# Reading a nanobody interface with a DUF59 domain protein

We begin with a nanobody modelled against the loops and helices of its target, a DUF59 domain-containing protein from a Deltaproteobacteria bacterium.

Target: MHTWPGPQVRDESAPPPAPPAPAGTTIAFRGGTVSEAQVVGAIRDCYDPEIPLNIYDLGLIYAIDIDESAIDVKMTLTSQGCPSARTIPEDVRRKIAALGHPNVRVDVVWDPPWHPSRISPDGKQKLGLV

Starting nanobody: QVQLVESGGGLVQAGGSLRLSCAASGSTVRFIVMGWYRQAPGKQRELVAAIFGDGSTKYADSVKGRFTISRGNAKNTVYLQMNSLSVEDTAVYYCAAKAVETDEDTGVLTLRSYWGQGTQVTVSS

Predicted complex (target, then binder):
């Protein structure tokens, strides 16, 4: 289920959006705590092999949901046909799991398909699109 | 049609240097990234170096400090200066570029990838 724009994507039939998830939210779990900033930081260490920009700025992350029971990441890839890109979701899972939360799930979705308009403002500047 | 044409590969002794060049022809499209990849026999293709639209660069750890990527004046040419070469640098080197283009028929933005044919670099001991 999508939730919000940016890292989160809402279902088009959903009611008006709730306030955006605050950056820096810290969630307790049995083995410690984790913040959204730490999760985003881990994701920023993951790179697309064909556009070697971090995948967060590339706009591949559709949703991040963090609570005590799980960290759920919904993401996409720039195309279905790139064999090298198939390792990205496991790389994401491993780097988030290194933060200590016991239950990290990464789902790859293809709908909506990725589009260059999703590249972040910082990513667009680095790529020379603005 | 965009074509990437590499040059500068060849045979070189360990400790030596080579400069690879890649020119994009047939397009006025601005590339969001240009770079070099390499593939040694039996290995997966790996990023060597990339230069982004803003001029910033990224290097594989194995080449950092020895290789330098740069761009020509027209921004459709990219160079790879390779110094202190060793036998582990032996590979086919591929030029690659990506652009965001508007599909003329649909108006939809698309991501286009362009690859060169590859140039052999062989480092002898």
């Amino acid at each position: 289920m999508h939730t919000w724009p940016g890292p989160q994507v809402r279902d088009e039939s959903a009611p008006p959006p709730a306030p955006p998830a605050p950056a820096g939210t810290t969630i307790a779990f049995r083995g410690g705590t984790v913040s959204e900033a730490q999760v985003v930081g881990a994701i920023r260490d993951c790179y697309d092999p064909e556009i070697p920009l971090n995948i967060y700025d590339l706009g591949l992350i559709y949703a991040i949901d963090i609570d005590e029971s799980a960290i759920d990441v919904k993401m996409t890839l720039t195309s279905q046909g790139c064999p090298s890109a198939r390792t990205i979701p496991e790389d994401v899972r491993r780097k988030i799991a290194a933060l200590g939360h016991p239950n990290v799930r990464v789902d790859v979705v293809w709908d909506p398909p990725w589009h260059p308009s999703r590249i972040s403002p910082d990513g667009k500047q680095k790529l020379g699109l603005v | 049609q965009v074509q990437l044409v590499e040059s500068g590969g060849g045979l070189v002794q360990a400790g030596g240097s080579l400069r690879l060049s890649c020119a994009a022809s047939g397009s006025t499209v601005r590339f969001i990234v240009m770079g070099w990849y390499r593939q040694a026999p039996g290995k997966q293709r790996e990023l060597v170096a990339a230069i982004f639209g803003d001029g910033s660069t990224k290097y594989a750890d194995s080449v950092k400090g020895r290789f330098t990527i740069s761009r020509g004046n027209a921004k459709n040419t990219v160079y790879l200066q390779m110094n202190s070469l060793s036998v582990e640098d032996t590979a086919v080197y591929y030029c690659a570029a990506k652009a965001v283009e508007t599909d003329e028929d649909t108006g939809v933005l698309t991501l286009r990838s362009y690859w060169g044919q590859g140039t052999q670099v062989t480092v002898s001991s």

The nanobody meets three stretches of the target. Its framework, CDR2 and CDR3 gather around the loop from Y47 to P52. CDR3 also lies along target W114 to P116, and all three CDRs reach the target's end, from K126 to L129.

Numbering runs sequentially along each chain, without an antibody scheme. Every structure and binding change here comes from computer prediction, not from the lab. We compare each mutant with the parent sequence, meaning the best design up to that point.

## 1. G53I and V100D

Binder G53, in CDR2, makes a backbone hydrogen bond with target K126, while V100, in CDR3, rests against target P116 and L129. With both replacements, predicted binding is much weaker, and we keep the parent sequence. No reliable pose emerges. Isoleucine may crowd the backbone contact, or aspartate may bring charge into a nonpolar patch; we cannot separate the two.

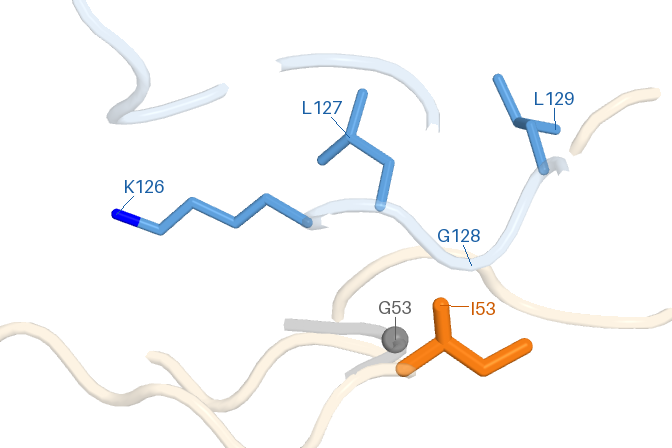
G53I overlaid on the parent pose, with the old residue gray, the new side chain orange and target K126 to L129 blue. The close-ups each come from a single predicted structure, whose polar contacts are dashed; a bond that most other predictions lack is treated as absent in the text.

## 2. F52Y and D54I

In CDR2, F52 touches target P52, K126 and L127, and D54 lies against target K126, sharing a backbone hydrogen bond. The modelled interface deteriorates sharply. The new contacts are uncertain, but there may be no room for tyrosine's hydroxyl, or a branched isoleucine may distort the loop.

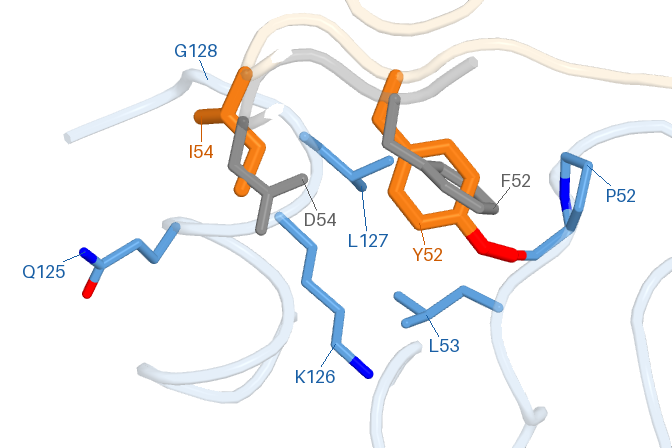
F52Y and D54I near target P52, K126 and L127.

## 3. V33I

Now we add one carbon to V33, a CDR1 residue that only grazes target E50 and P52. In this parent sequence, the replacement is predicted to be damaging, so valine stays. The mutant cannot be placed with confidence, and the contacts offer no explanation.

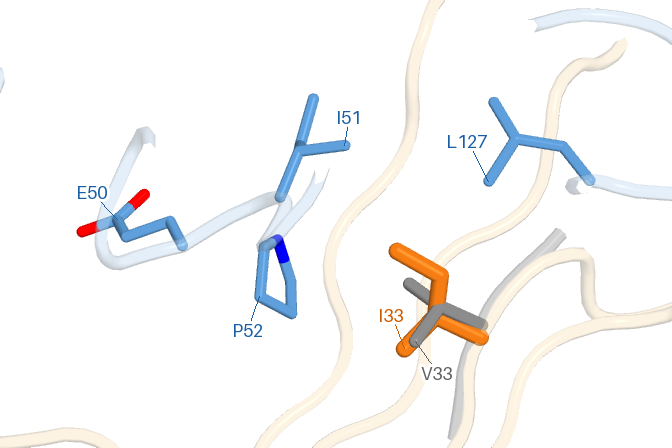
V33I beside target E50, I51, P52 and L127.

## 4. K58H and V108G

Binder K58, in CDR2, leans on target Y47 and P52, and V108, in CDR3, meets target H115. The pair is predicted to be tolerated, with no clear gain to carry forward. Histidine keeps both of lysine's partners, while glycine hardly reaches target H115. This suggests that the valine side chain contributes little.

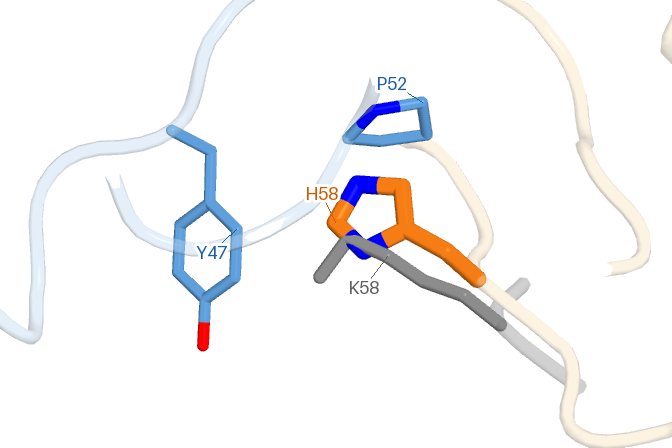
K58H with target Y47 and P52.

## 5. F52R

What if the binder's ring among target P52, K126 and L127 becomes an arginine? The modelled interaction gets much weaker, and no dependable pose remains. A flexible, charged side chain is probably a poor substitute for a flat, nonpolar face against proline and leucine.

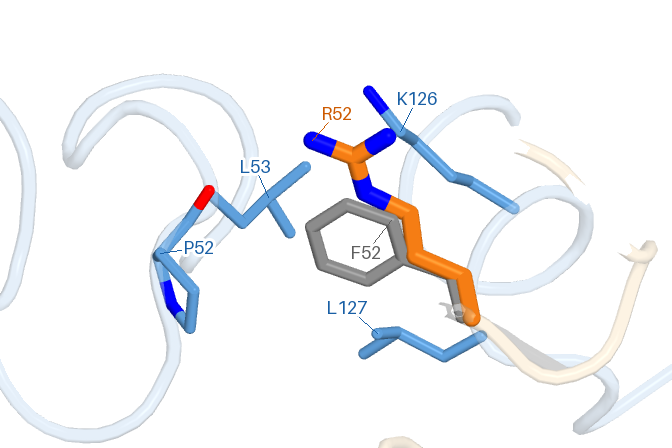
F52R overlaid on the parent pose, among target P52, L53, K126 and L127.

## 6. V108I

We return to binder V108, against target H115, and enlarge it. Predicted binding is essentially unchanged, and the parent sequence stands. Isoleucine touches the same histidine. Since glycine is also accepted, size seems to matter little here.

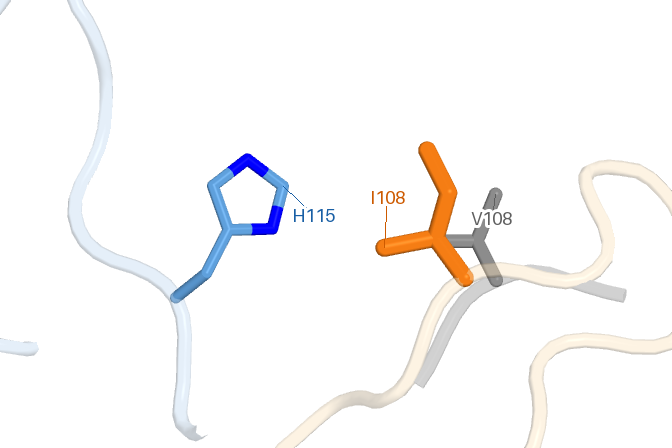
V108I next to target H115.

## 7. G53L and V100A

Here leucine replaces the binder glycine bonded to target K126, and alanine replaces the valine against target P116 and L129. Predicted binding is weaker, so neither is kept. Without a trustworthy pose, we can only suggest that CDR2 needs glycine's compactness, or that alanine gives up useful CDR3 packing.

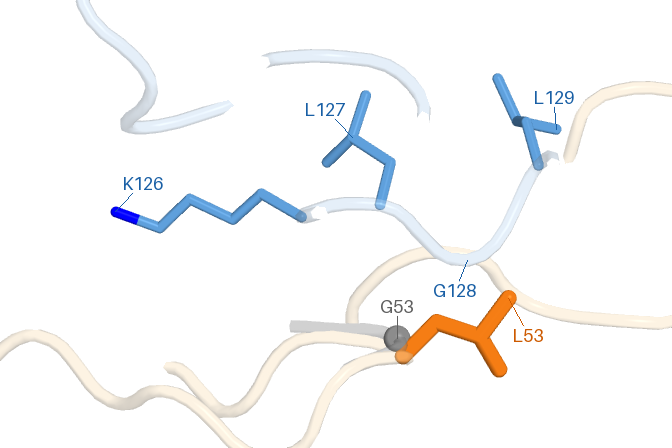
G53L overlaid on the parent pose, near target K126 to L129.

## 8. F52W

Next, binder F52 gets a larger aromatic ring to present to target P52, K126 and L127. This is predicted to be severely damaging. The nanobody's placement becomes uncertain. Aromatic character alone is apparently insufficient, and the site probably favors phenylalanine's particular shape.

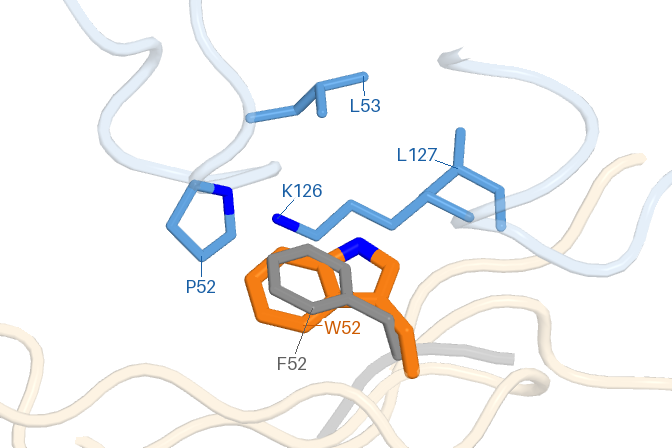
F52W overlaid on the parent pose, with target P52, L53, K126 and L127.

## 9. A50K and S113R

Two small binder residues become long and positive: A50, in CDR2, which brushes target P52, and S113, in CDR3, which just reaches target E50. The modelled interface deteriorates greatly. We get no convincing pose. Although a nearby glutamate could attract positive charge, either side chain may simply be too bulky.

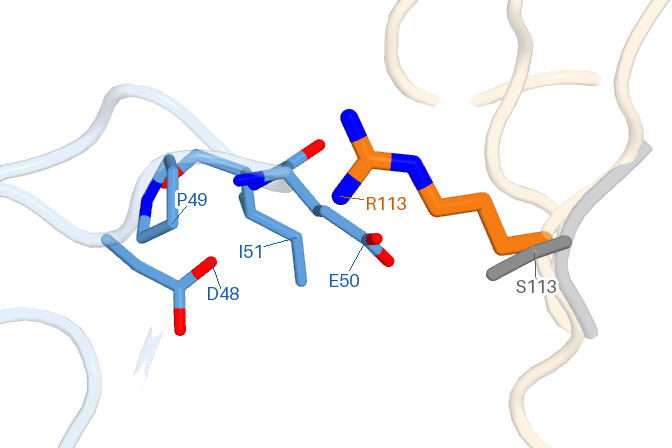
S113R overlaid on the parent pose, beside target D48 to I51.

## 10. I32F

In CDR1, I32 nestles against target L127 and L129. With phenylalanine there, predicted binding is far weaker. The new contacts cannot be read reliably. Both side chains are hydrophobic, so the likely difficulty is fitting a broad, rigid ring against those leucines.

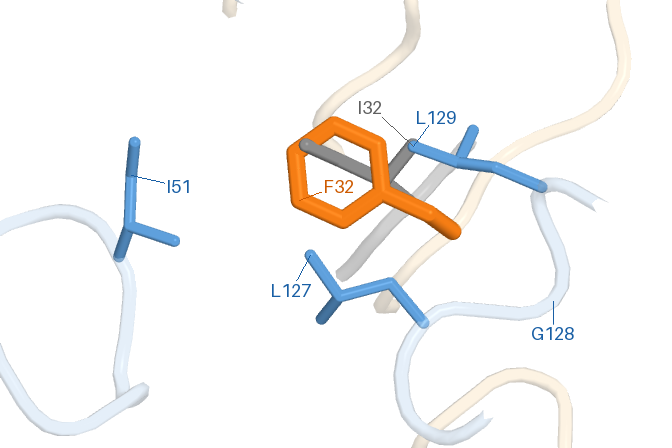
I32F with target I51, L127, G128 and L129.

## 11. K98W

Binder K98, in CDR3, lies along target E50 and I51 and forms a salt bridge with the glutamate. Replacing it with tryptophan is predicted to be advantageous, and this mutant becomes the parent sequence.

The ring keeps both neighbors and adds target P52. Elsewhere, binder Y37 gains a hydrogen bond to the backbone of target E50, and binder A50 settles against target P52 as binder K58 leaves it. Broader coverage of this loop plausibly outweighs the lost salt bridge.

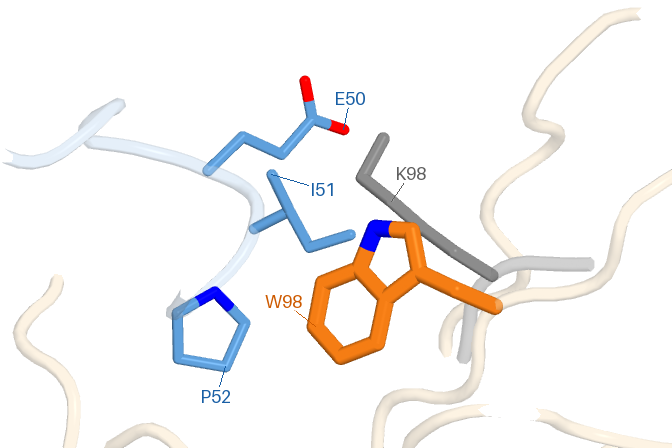
K98W against target E50, I51 and P52.

## 12. K58N

Binder K58 now rests on target Y47 alone, and we shorten it to asparagine. The modelled interaction gets far weaker, so lysine stays. No clear pose is available, but asparagine may offer too little surface to the tyrosine ring. Histidine, tolerated in the earlier parent sequence, has a ring of its own to offer.

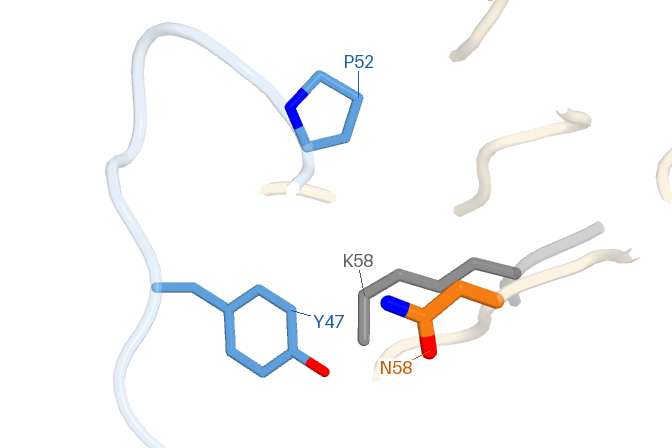
K58N near target Y47 and P52.

## 13. V33W and D54M

Binder V33 now sits against target P52, and binder D54 still holds target K126 through packing and a backbone hydrogen bond. Together, these replacements are predicted to be highly damaging. The binding geometry is unresolved. Tryptophan may overfill its space, or methionine may unsettle the CDR2 turn.

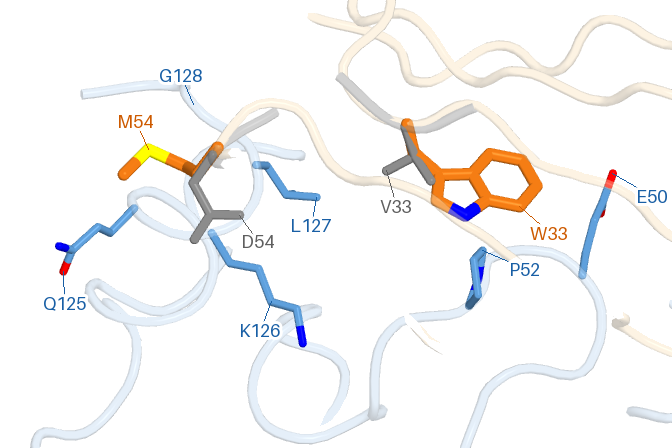
V33W and D54M overlaid on the parent pose, around target E50, P52, K126 and L127.

## 14. L111E

In CDR3, L111 contacts target I51 and W114. With glutamate in its place, the modelled interface deteriorates badly, and no credible pose is found. The likely cost is burying a charge against two hydrophobic side chains.

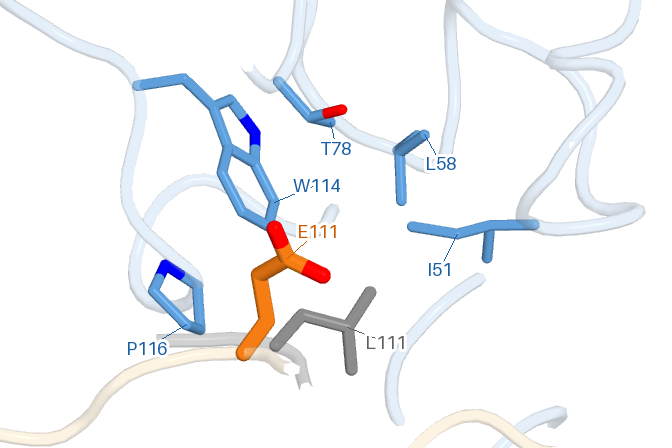
L111E among target I51, L58, T78, W114 and P116.

## 15. V33I

We meet this replacement again, now with W98 in the binder and V33 resting on target P52. Predicted binding is stronger, and isoleucine joins the parent sequence.

It spans target P52 and L127, although binder Y37 loses its hydrogen bond to target E50. Compare mutant 3, where the same replacement is predicted to be damaging. Only K98W differs, so tryptophan perhaps seats the target loop in a way that makes the extra carbon useful.

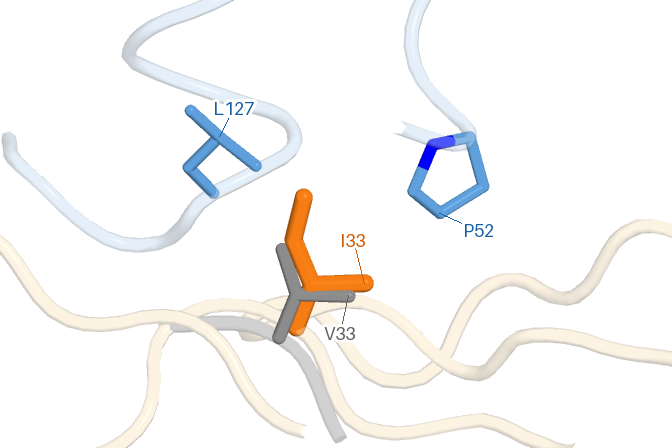
V33I with target P52 and L127.

## 16. W98H and T110V

In this parent sequence, binder W98 touches target I51 and P52 and hydrogen bonds to the backbone of target E50. T110, also in CDR3, has no consistent partner. With both replacements, the modelled interface improves, and we carry both forward.

Histidine keeps the hydrogen bond and the contact with target I51, valine skims target W114, and binder Y37 regains its bond to target E50. A smaller ring may let the loop settle, or valine may support CDR3, but neither replacement is tested alone.

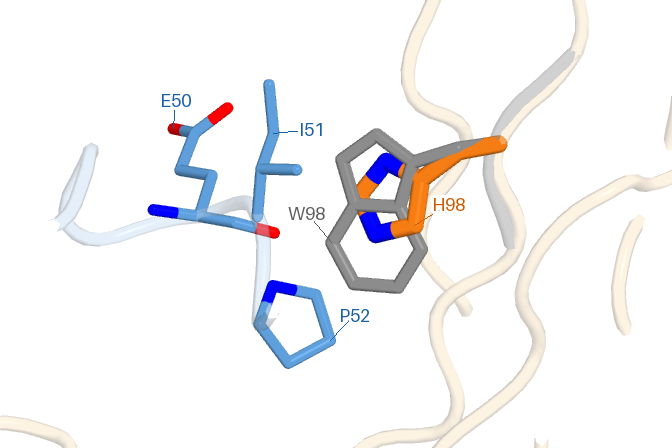
W98H beside target E50, I51 and P52, with the previous binder overlaid on the new pose.

## 17. F52L and G107E

Binder F52 currently touches target P52 and K126, while G107, in CDR3, makes no lasting contact. The modelled interaction gets much weaker, and we keep neither replacement.

Leucine reaches target K126 and L127 but misses P52, and glutamate finds no steady partner. Binder I32 and V100 pick up target L129, while binder L109 loses target H115 and P116. Losing the phenyl ring fits the other results at position 52, though removing glycine could also reshape CDR3.

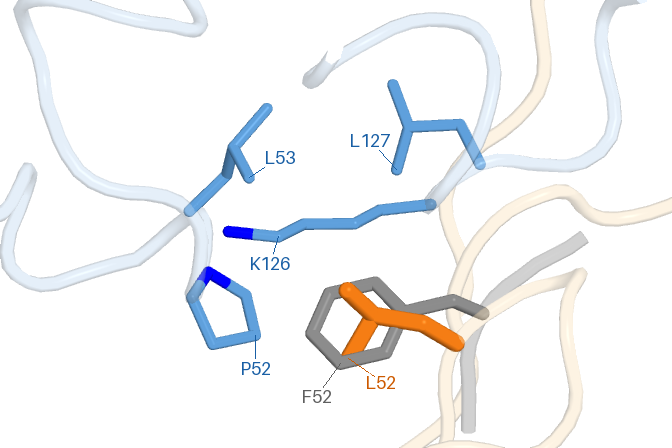
F52L among target P52, L53, K126 and L127.

## 18. I33Y and L109Y

Tyrosines replace binder I33, which spans target P52 and L127, and CDR3's L109, which covers target H115 and P116. Predicted binding is far weaker, and the parent sequence stands.

Binder Y33 keeps target P52 and bonds to the E50 backbone but releases L127. Binder Y109 adds target W114, while binder I32 and H98 gain packing with target L129 and E50, respectively. However, binder A50 loses target P52, and binder K58 loses both its packing and its hydrogen bond with target Y47. The larger rings may tilt the nanobody away from more valuable contacts.

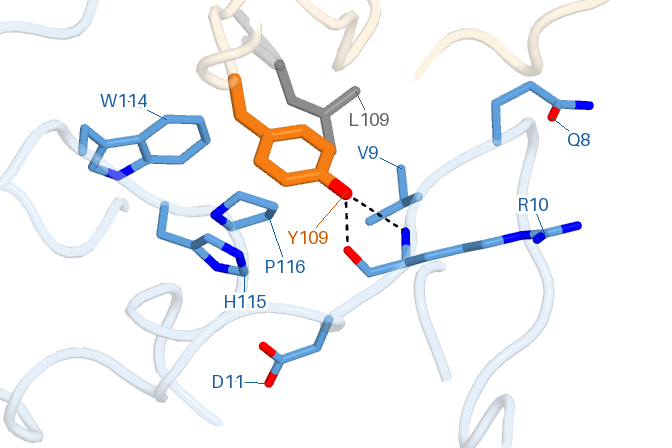
L109Y with target W114 to P116 and Q8 to D11.

## What this target wants from a binder

The best design is mutant 16, carrying V33I, K98H and T110V relative to the start. Its predicted binding is much stronger than the starting nanobody's, and its interface is modelled with confidence.

Best sequence: QVQLVESGGGLVQAGGSLRLSCAASGSTVRFIIMGWYRQAPGKQRELVAAIFGDGSTKYADSVKGRFTISRGNAKNTVYLQMNSLSVEDTAVYYCAAHAVETDEDTGVLVLRSYWGQGTQVTVSS

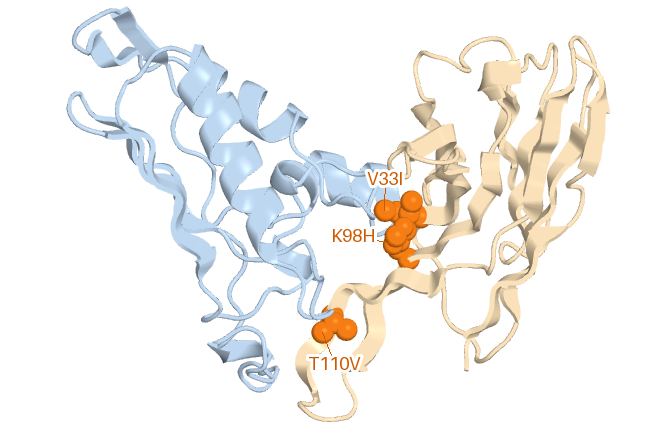
The whole final complex, with the target pale blue, the binder pale orange and the side chains from V33I, K98H and T110V as orange spheres.

The predictions favor a close fit around the target's E50 to P52 loop. Binder I33, L47, A50 and F52 surround the proline, with phenylalanine preferred over every alternative tried at 52. At binder position 98, they favor a ring that can donate a hydrogen bond, and isoleucine at 33 helps once tryptophan has replaced lysine there. Framework Y37, R45 and W115 engage target E50 through a hydrogen bond, a salt bridge and packing, respectively.

Around that center, the favored design keeps binder G53 and D54 for backbone bonds to target K126, and lysine at 58 against target Y47. Nonpolar binder side chains do much of the rest: I32 on target L127, V100 and L109 around target P116, and L111 among target I51, L58, T78 and W114. Binder position 108 appears permissive.

The predictions argue against charge at binder positions 52 and 111, phenylalanine at 32 and asparagine at 58. More tentatively, because the evidence comes from paired replacements, they also disfavor large rings at 33, bulk at 50 or 53, hydrophobic residues at 54 and charge at 100.